# Fitting an antibody to a TonB C-terminal domain-containing protein

A surface that mixes oily and charged groups poses a double problem: a binder must cover the oily ones while replacing the water it strips from the charges. This site on a TonB C-terminal domain-containing protein was such a surface, with aromatic and aliphatic side chains on strands beside charged loops.

Target sequence: MTKVRFGSPFVMTACLLAACSTRTTLKPNPQPRTSYEMLVPKGTPSYVLTPGETAVKPEPDRQVAPIYPPSLVRPGAASVIVVARLVMDKGGRVTAVYPVSNTDKGPDHALFEAAVVQAAMQWAFTPLWMEKPESDGTYELTSKPFSLWYAFHFKVVDGKPIVETIKR

Starting antibody Fv: VH: EVQLVESGAEVKKPGSSVKVSCKASGGTFSIQYFSWVRQAPGQGLEWMGRIIPLSGGTRYAQKFQGRVTITADESTSTAYMELSSLRSEDTAVYYCARPLGTRSSRILIYWGQGTTVTVSS VL: QSALTQPASVSGSLGQSVTISCTGTSSDIGGGYGVSWYQQHPGKAPNLMIYDTTRPSGVSNRFSGSKSGNTASLTISGLQAEDEADYYCSSTVSGNTYVFGGGTKLTVL

Modelled complex:
């Protein structure tokens, strides 16, 4: 007959035995990713060049990636694409960003659109230069405002699982 | 004719900063690049960075990132290069340069006379 | 980051031709924005001699540039004493960044 006397000590021993029920689990670690690419839509209007004039293609000078909306980060989140038109001044600074509206994508899409606007308003390009050679070997040079189309991609990938210890 | 005139020679102590100016005349100041190139004694040419004055957009060579600041003042048609935390190996002639045209903006045809910066204790 | 390789020195006699080479990669030379050549006399700023294969106004027709694969070449015909100088090739890589070759000292004998 093995009766253990645990008046106050039994309560403390039972408490210690209950503490032995420690578990370790692995939690998902979703990692948000953003990227972007320029689009060239068919039928985009172009400036008309005068004889001898050439246009110099603008290039990205400063680009900041959109921040994935933190409230939407979860394992298995579907990929999201936001298409936007960026409007640049004569200096190549972004002055406006117009996401393509898509009401069929639900209310969360507005958060992705807002992230695109906030990032792309920080962008800059080299100017759209129009140049024409002069007889003295110099160039007659002007610049024009312009717009470009970009696709912005939002996705979530799996990171290394996070170890979590659960006490009961 | 495009001309670039740089500020005079400077002698600096290690750990200090230098700011070299480049005043442009002729051509179009605001929309063409201003580049800065240096040359240490007996060494080759080394590109430091450039600015587009119209936008204020800058690009710096990786070696100088964090120590160089290039600016422009449209009202005086002047570009500036400031190099901080000077060391003895920053002793060099510093040139400003501008391109032939914007399509060939990487081809530097107009050069300043050079500014000698000497860093010594 | 790409490097452009030039010989450290070349020499030639008065009236002869010399060629200075500049070797890089397809992103520097073969598929890039072309190669420029600069002449620098002691104590002077560099002077643009050739961009791609074009001579700027005022540059002698004794100077010519060519390209084959990943090697660009500057050829100076009818060497004169004033051609004695340092010569640098350059290219643009990764968009708006520049790179210079290490330079070639031309000695006229």
């Amino acid at each position: 007959m093995t009766k253990v006397r645990f008046g106050s000590p039994f309560v403390m021993t039972a408490c210690l035995l209950a503490a032995c029920s420690t578990r370790t689990t692995l939690k998902p670690n979703p990692q948000p990713r953003t990227s972007y690419e320029m689009l060239v839509p068919k039928g985009t209007p172009s400036y008309v060049l005068t004889p001898g004039e050439t246009a110099v293609k603008p290039e990205p000078d400063r680009q900041v990636a959109p921040i994935y909306p933190p409230s939407l980060v979860r394992p298995g989140a579907a990929s999201v694409i936001v298409v936007a038109r960026l409007v640049m001044d004569k200096g190549g600074r972004v002055t406006a960003v117009y996401p393509v509206s898509n009401t069929d994508k639900g209310p969360d899409h507005a958060l992705f659109e807002a992230a695109v606007v906030q990032a792309a308003m920080q962008w800059a390009f080299t100017p759209l230069w129009m140049e024409k050679p002069e007889s003295d070997g110099t160039y007659e040079l002007t610049s024009k405002p312009f717009s470009l189309w970009y696709a912005f991609h939002f996705k979530v990938v799996d990171g290394k699982p996070i170890v979590e210890t659960i006490k009961r | 004719e495009v001309q670039l005139v740089e500020s005079g020679a400077e002698v600096k102590k290690p750990g200090s900063s230098v700011k070299v100016s480049c005043k442009a005349s002729g051509g179009t100041f605001s929309i063409q690049y201003f580049s800065w190139v240096r040359q240490a004694p007996g060494q080759g040419l080394e590109w430091m960075g450039r600015i587009i004055p119209l936008s204020g957009g800058t690009r710096y060579a990786q070696k100088f990132q964090g120590r160089v600041t290039i600016t422009a003042d449209e009202s005086t048609s002047t570009a500036y290069m400031e190099l901080s935390s000077l060391r003895s190996e920053d002793t060099a002639v510093y040139y400003c340069a501008r391109p032939l045209g914007t399509r060939s903006s990487r081809i530097l045809i107009y050069w300043g006379q050079g500014t000698t910066v000497t860093v010594s204790s | 980051q790409s490097a452009l390789t030039q010989p450290a020195s070349v020499s030639g006699s008065l009236g002869q031709s010399v060629t200075i080479s500049c070797t890089g990669t397809s992103s520097d030379i073969g598929g890039g924005y072309g190669v420029s050549w600069y002449q620098q006399h002691p104590g002077k700023a560099p002077n643009l001699m050739i961009y791609d294969t074009t001579r700027p106004s005022g540059v002698s027709n004794r100077f010519s540039g060519s390209k084959s694969g990943n090697t660009a070449s500057l050829t100076i015909s009818g060497l004169q004493a004033e051609d004695e100088a340092d010569y640098y090739c350059s290219s643009t890589v990764s968009g708006n960044t520049y790179v210079f070759g290490g330079g070639t000292k031309l000695t006229v004998l």

All structures, and all verdicts on whether an edit helped, hurt or preserved binding, were computed rather than measured. Each trial edited the template, meaning the best design so far. Antibody residues are marked heavy or light and numbered sequentially along each chain; unmarked residues belong to the target.

## 1. Heavy Ser55→Thr

The bottom line on heavy Ser55→Thr was poorer predicted binding. In CDR-H2, the serine had rested against the target loop at Gly91 and Arg93, making a backbone hydrogen bond to the latter. The variant could not be placed reliably, but threonine's extra methyl may have hindered that close approach.

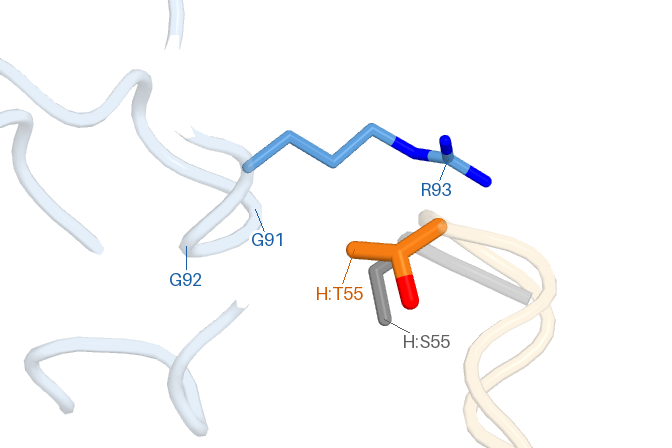
Heavy Ser55→Thr beside Gly91 and Arg93, with the old side chain gray, the new one orange and target residues blue. Dashes in these pictures mark polar contacts in a single prediction; the text goes by what most predictions agree on, which may be fewer bonds.

## 2. Heavy Thr102→Ser

Once heavy Thr102→Ser was introduced, predicted binding was neither tighter nor weaker, and the template stayed. In CDR-H3, serine kept threonine's hydrogen bonding to Glu131 and contact with Trp129 but no longer reached Leu141. The methyl apparently contributed little.

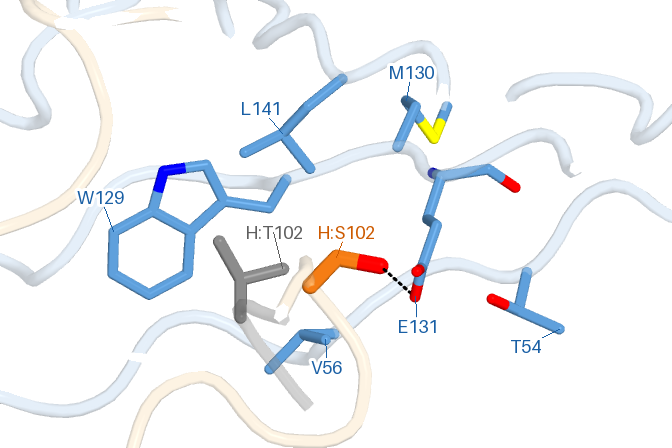
Heavy Thr102→Ser with Trp129, Glu131 and Leu141.

## 3. Heavy Ser55→Thr/Thr102→Ser

With heavy Ser55→Thr/Thr102→Ser, the antibody ranked below the template in predicted binding. Its pose was uncertain, leaving the fate of the bonds to Arg93 and Glu131 unknown. The single edits pointed to heavy Thr55 as the likelier burden.

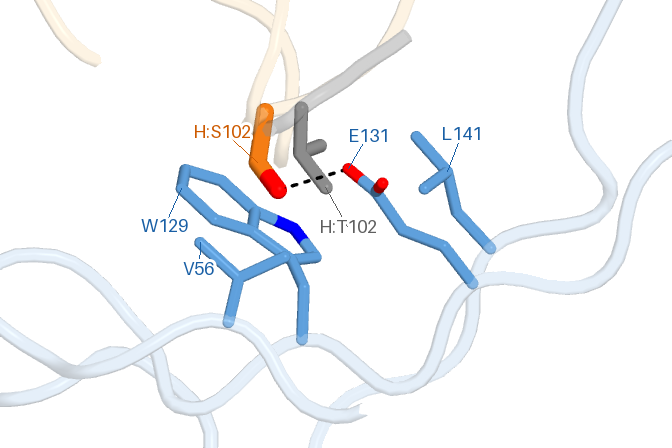
Heavy Thr102→Ser near Val56, Trp129, Glu131 and Leu141.

## 4. Heavy Pro99→Arg

For heavy Pro99→Arg, the verdict was improved predicted binding, and the variant became the template. Neither residue at this CDR-H3 position touched the target steadily, but the pose shifted. Heavy Leu54 gained contact with Pro127 and Trp129, heavy Gln32 left Leu141, and heavy Ile31 lost its Thr142 contact and backbone hydrogen bond to Trp129. Removing proline's backbone constraint may have let the antibody settle differently.

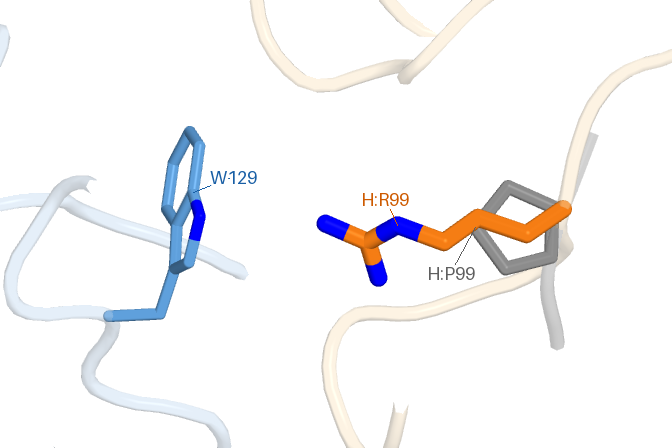
Heavy Pro99→Arg with Trp129.

## 5. Heavy Ile52→Val

Once heavy Ile52→Val was in place, the antibody was modelled as a far weaker binder. The CDR-H2 isoleucine had lain against Thr126 and Pro127, whereas valine gave no dependable pose. One carbon shorter, it may have lacked the reach to cover this loop.

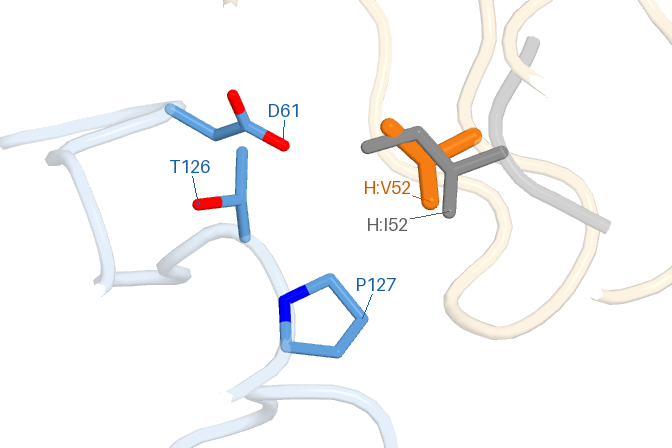
Heavy Ile52→Val near Asp61, Thr126 and Pro127.

## 6. Heavy Gly101→Pro

With heavy Gly101→Pro, the antibody was predicted to outrank the template, and replaced it. Glycine had only grazed Leu141; proline nestled against both Trp129 and Leu141, while heavy Thr102 gave up its Leu141 contact. The ring plausibly supplied nonpolar surface for this oily patch and may also have stiffened CDR-H3.

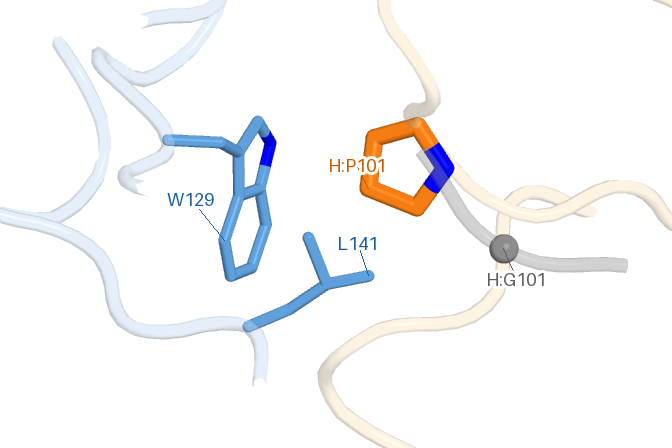
Heavy Gly101→Pro with Trp129 and Leu141, the old binder laid onto the new pose.

## 7. Heavy Leu54→Tyr/Ser55→Glu

The bottom line on heavy Leu54→Tyr/Ser55→Glu was much poorer computed binding. Leucine had touched Gly91, Pro127 and Trp129, while serine made its backbone bond to Arg93. No trustworthy pose emerged. Although glutamate could in principle pair with Arg93, either larger side chain may have crowded the loop.

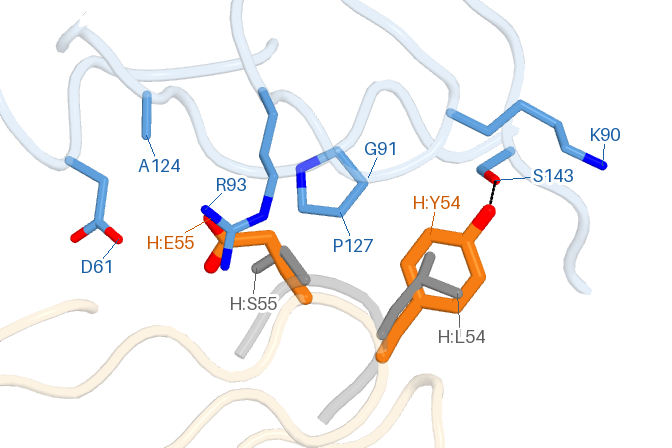
Heavy Leu54→Tyr/Ser55→Glu near Lys90, Gly91, Arg93 and Pro127.

## 8. Light Ser94→Glu

After light Ser94→Glu was introduced, expected binding was about the same, so the template was retained. Neither residue at this CDR-L3 position held a lasting target contact, which probably explains why the added charge mattered little.

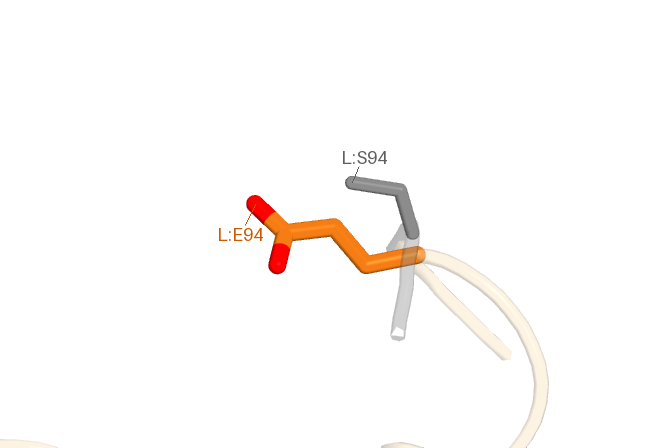
Light Ser94→Glu, with no target residue close enough to draw.

## 9. Heavy Ile31→Asn/Ser55→Thr

With heavy Ile31→Asn/Ser55→Thr, predicted binding fell below the template's. In CDR-H1, asparagine still met Trp129 and Leu141, but offered those oily groups a polar amide. Threonine kept the Gly91 contact and lost the backbone bond to Arg93. Either edit could have been costly, even though heavy Leu100 gained contact with Leu141.

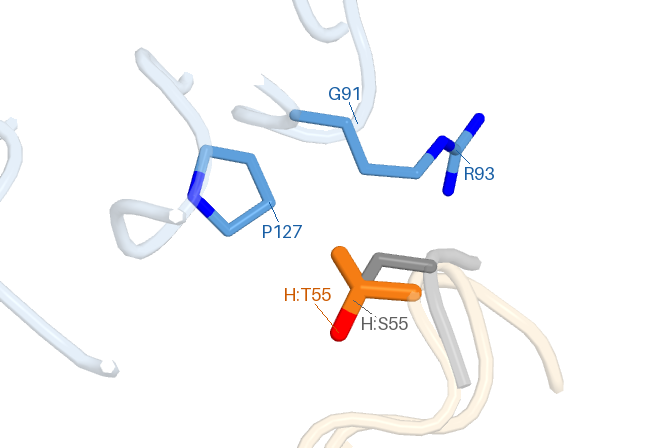
Heavy Ser55→Thr with Gly91, Arg93 and Pro127.

## 10. Heavy Arg59→Lys/light Asn96→Tyr

The verdict on heavy Arg59→Lys/light Asn96→Tyr was improved computed binding, and both edits entered the template. Lysine lay against Asp61 and kept the hydrogen bond to its backbone, but lost arginine's salt bridge. Tyrosine traded asparagine's hydrogen bond to Glu59 for contact with Thr126, while light Gly95 picked up a backbone bond to Glu59. Neither edit was tested alone, so the credit could not be divided.

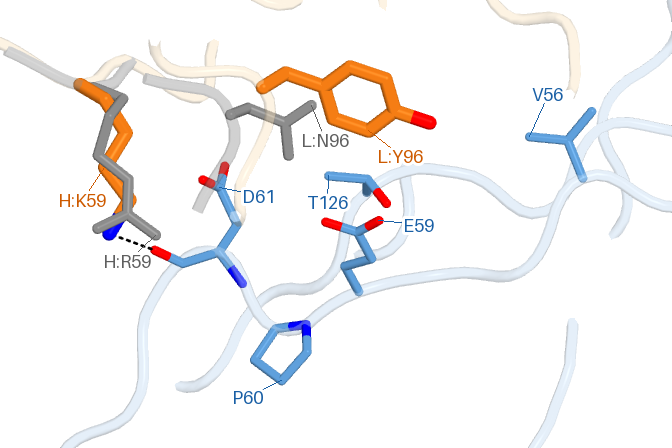
Heavy Arg59→Lys/light Asn96→Tyr with Glu59, Asp61 and Thr126.

## 11. Heavy Arg50→His/light Gly95→Ala

Once heavy Arg50→His/light Gly95→Ala was introduced, predicted binding became far weaker and the pose unreliable. Arginine had formed a salt bridge with Asp61, and glycine a backbone bond to Glu59. Shorter, mostly neutral histidine would struggle to replace that bridge, and alanine might have disfavored the backbone shape that glycine allowed. Either could explain the loss.

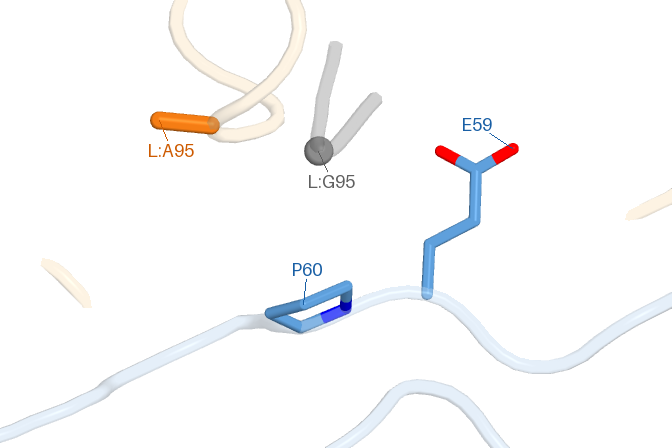
Light Gly95→Ala beside Glu59 and Pro60.

## 12. Heavy Ile52→Leu/light Ser94→Glu

With heavy Ile52→Leu/light Ser94→Glu, the antibody ranked above the template in predicted binding, and both edits were carried forward. Leucine kept Pro127 and exchanged Thr126 for Trp129, while light position 94 only brushed Glu59 before and after. Heavy Arg99 now reached Trp129, and heavy Arg103 gained a Glu131 salt bridge and contact with Tyr139. Meanwhile, heavy Tyr33 lost a hydrogen bond to Trp129, and heavy Leu54 left Pro127 and Trp129. Leucine's different branching seemed the likelier cause, since the light edit alone had been neutral, albeit on an earlier template.

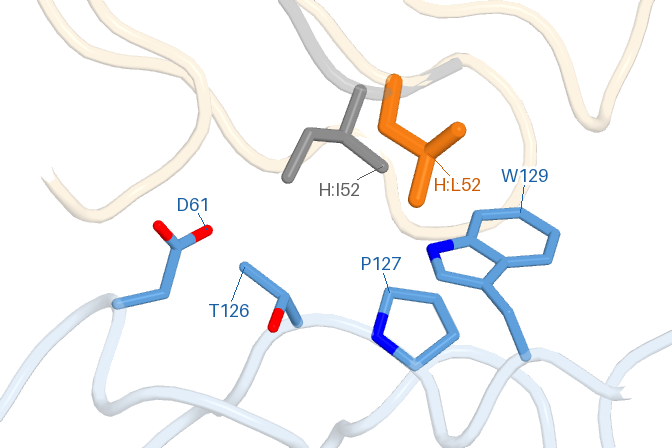
Heavy Ile52→Leu with Thr126, Pro127 and Trp129.

## 13. Heavy Leu52→Tyr

For heavy Leu52→Tyr, the bottom line was far poorer predicted binding. Leucine had fitted against Pro127 and Trp129, but the variant's placement was unclear. The rigid aromatic ring was probably too bulky for that space.

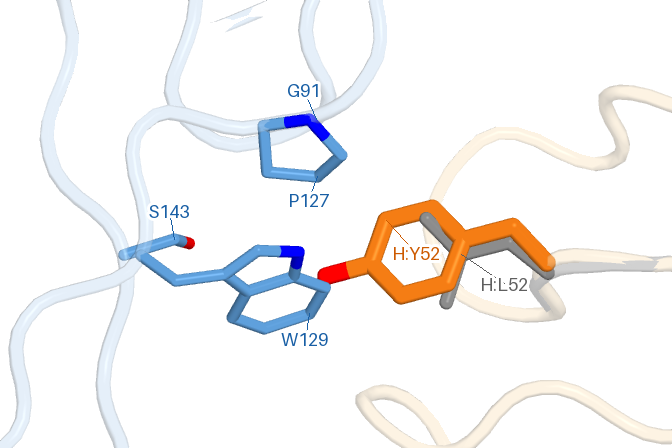
Heavy Leu52→Tyr near Pro127 and Trp129, the variant laid onto the earlier design's pose.

## 14. Heavy Ile31→Val/Arg106→Lys

Once heavy Ile31→Val/Arg106→Lys was made, the antibody was expected to bind much more weakly. Valine retained Trp129 but lost Leu141, whereas lysine preserved the salt bridge to Glu59. Elsewhere, light Glu94 came against Glu59, and heavy Arg103 lost its Glu131 bridge. The lost contacts might account for the drop, but neither edit was isolated.

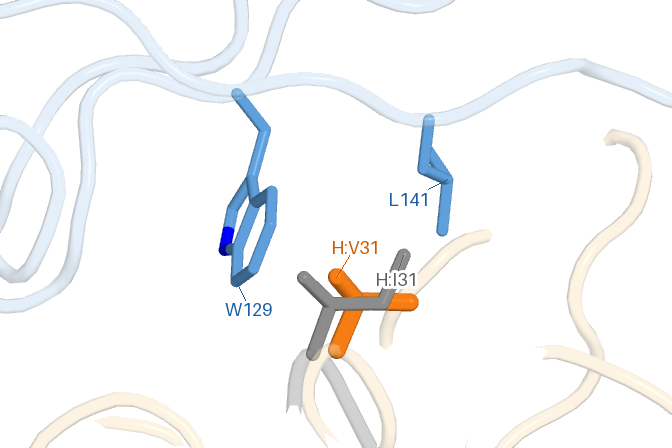
Heavy Ile31→Val with Trp129 and Leu141.

## 15. Heavy Arg50→Lys

With heavy Arg50→Lys, modelled binding ranked far below the template's. The Asp61 salt bridge survived, yet heavy Tyr33 left Trp129, and heavy Lys59 lost both its packing and its hydrogen bond at Asp61. Charge alone seemed insufficient: arginine's broad, flat tip may have helped align the neighboring contacts.

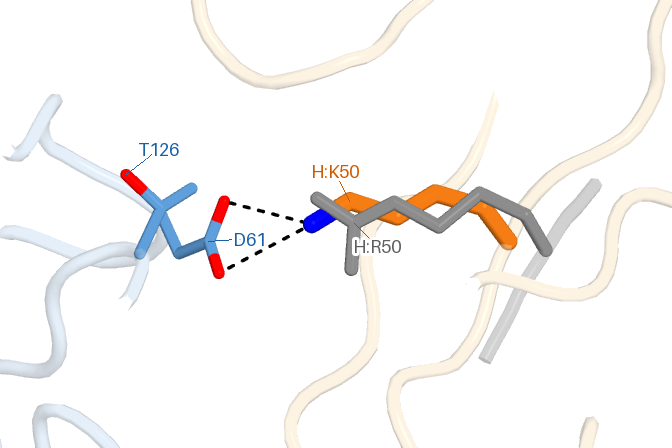
Heavy Arg50→Lys near Asp61 and Thr126.

## What the target wanted

The best design came from trial 12 and was predicted to bind far better than the start. It carried heavy Ile52→Leu/Arg59→Lys/Pro99→Arg/Gly101→Pro and light Ser94→Glu/Asn96→Tyr.

Final sequence: VH: EVQLVESGAEVKKPGSSVKVSCKASGGTFSIQYFSWVRQAPGQGLEWMGRILPLSGGTKYAQKFQGRVTITADESTSTAYMELSSLRSEDTAVYYCARRLPTRSSRILIYWGQGTTVTVSS VL: QSALTQPASVSGSLGQSVTISCTGTSSDIGGGYGVSWYQQHPGKAPNLMIYDTTRPSGVSNRFSGSKSGNTASLTISGLQAEDEADYYCSSTVEGYTYVFGGGTKLTVL

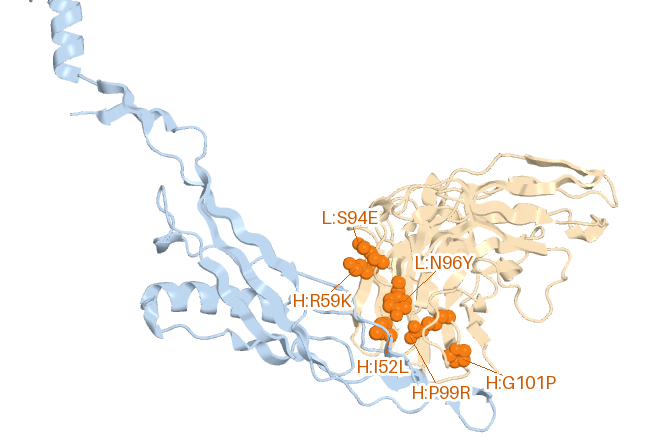
The final complex, with the target pale blue, the binder pale orange and side chains that differ from the start as orange spheres.

The predictions favored surrounding Trp129, which in the confidently modelled final interface met heavy Ile31, Tyr33, Leu52 and Arg99 and hydrogen-bonded to light Tyr96. Heavy position 52 suited an aliphatic side chain of leucine's size. Proline was favored at heavy 101, although its contacts did not persist in the final model, while arginine outperformed it at heavy 99.

Around that center, the favored design answered acids with arginines: heavy Arg50 for Asp61, heavy Arg103 for Glu131 and heavy Arg106 for Glu59. Heavy Lys59 and Ser104 and light Tyr33 and Gly95 added hydrogen bonds to these residues, while heavy Leu54 and the small heavy Ser55 held the loop at Gly91 and Arg93.

The predictions argued against valine or tyrosine at heavy 52, threonine at heavy 55 and lysine at heavy 50. Replacements at heavy 31, 54 and 106 and light 95 lost ground only in paired edits, which made them less certain warnings. Above all, the predictions favored matching side-chain shape as well as charge.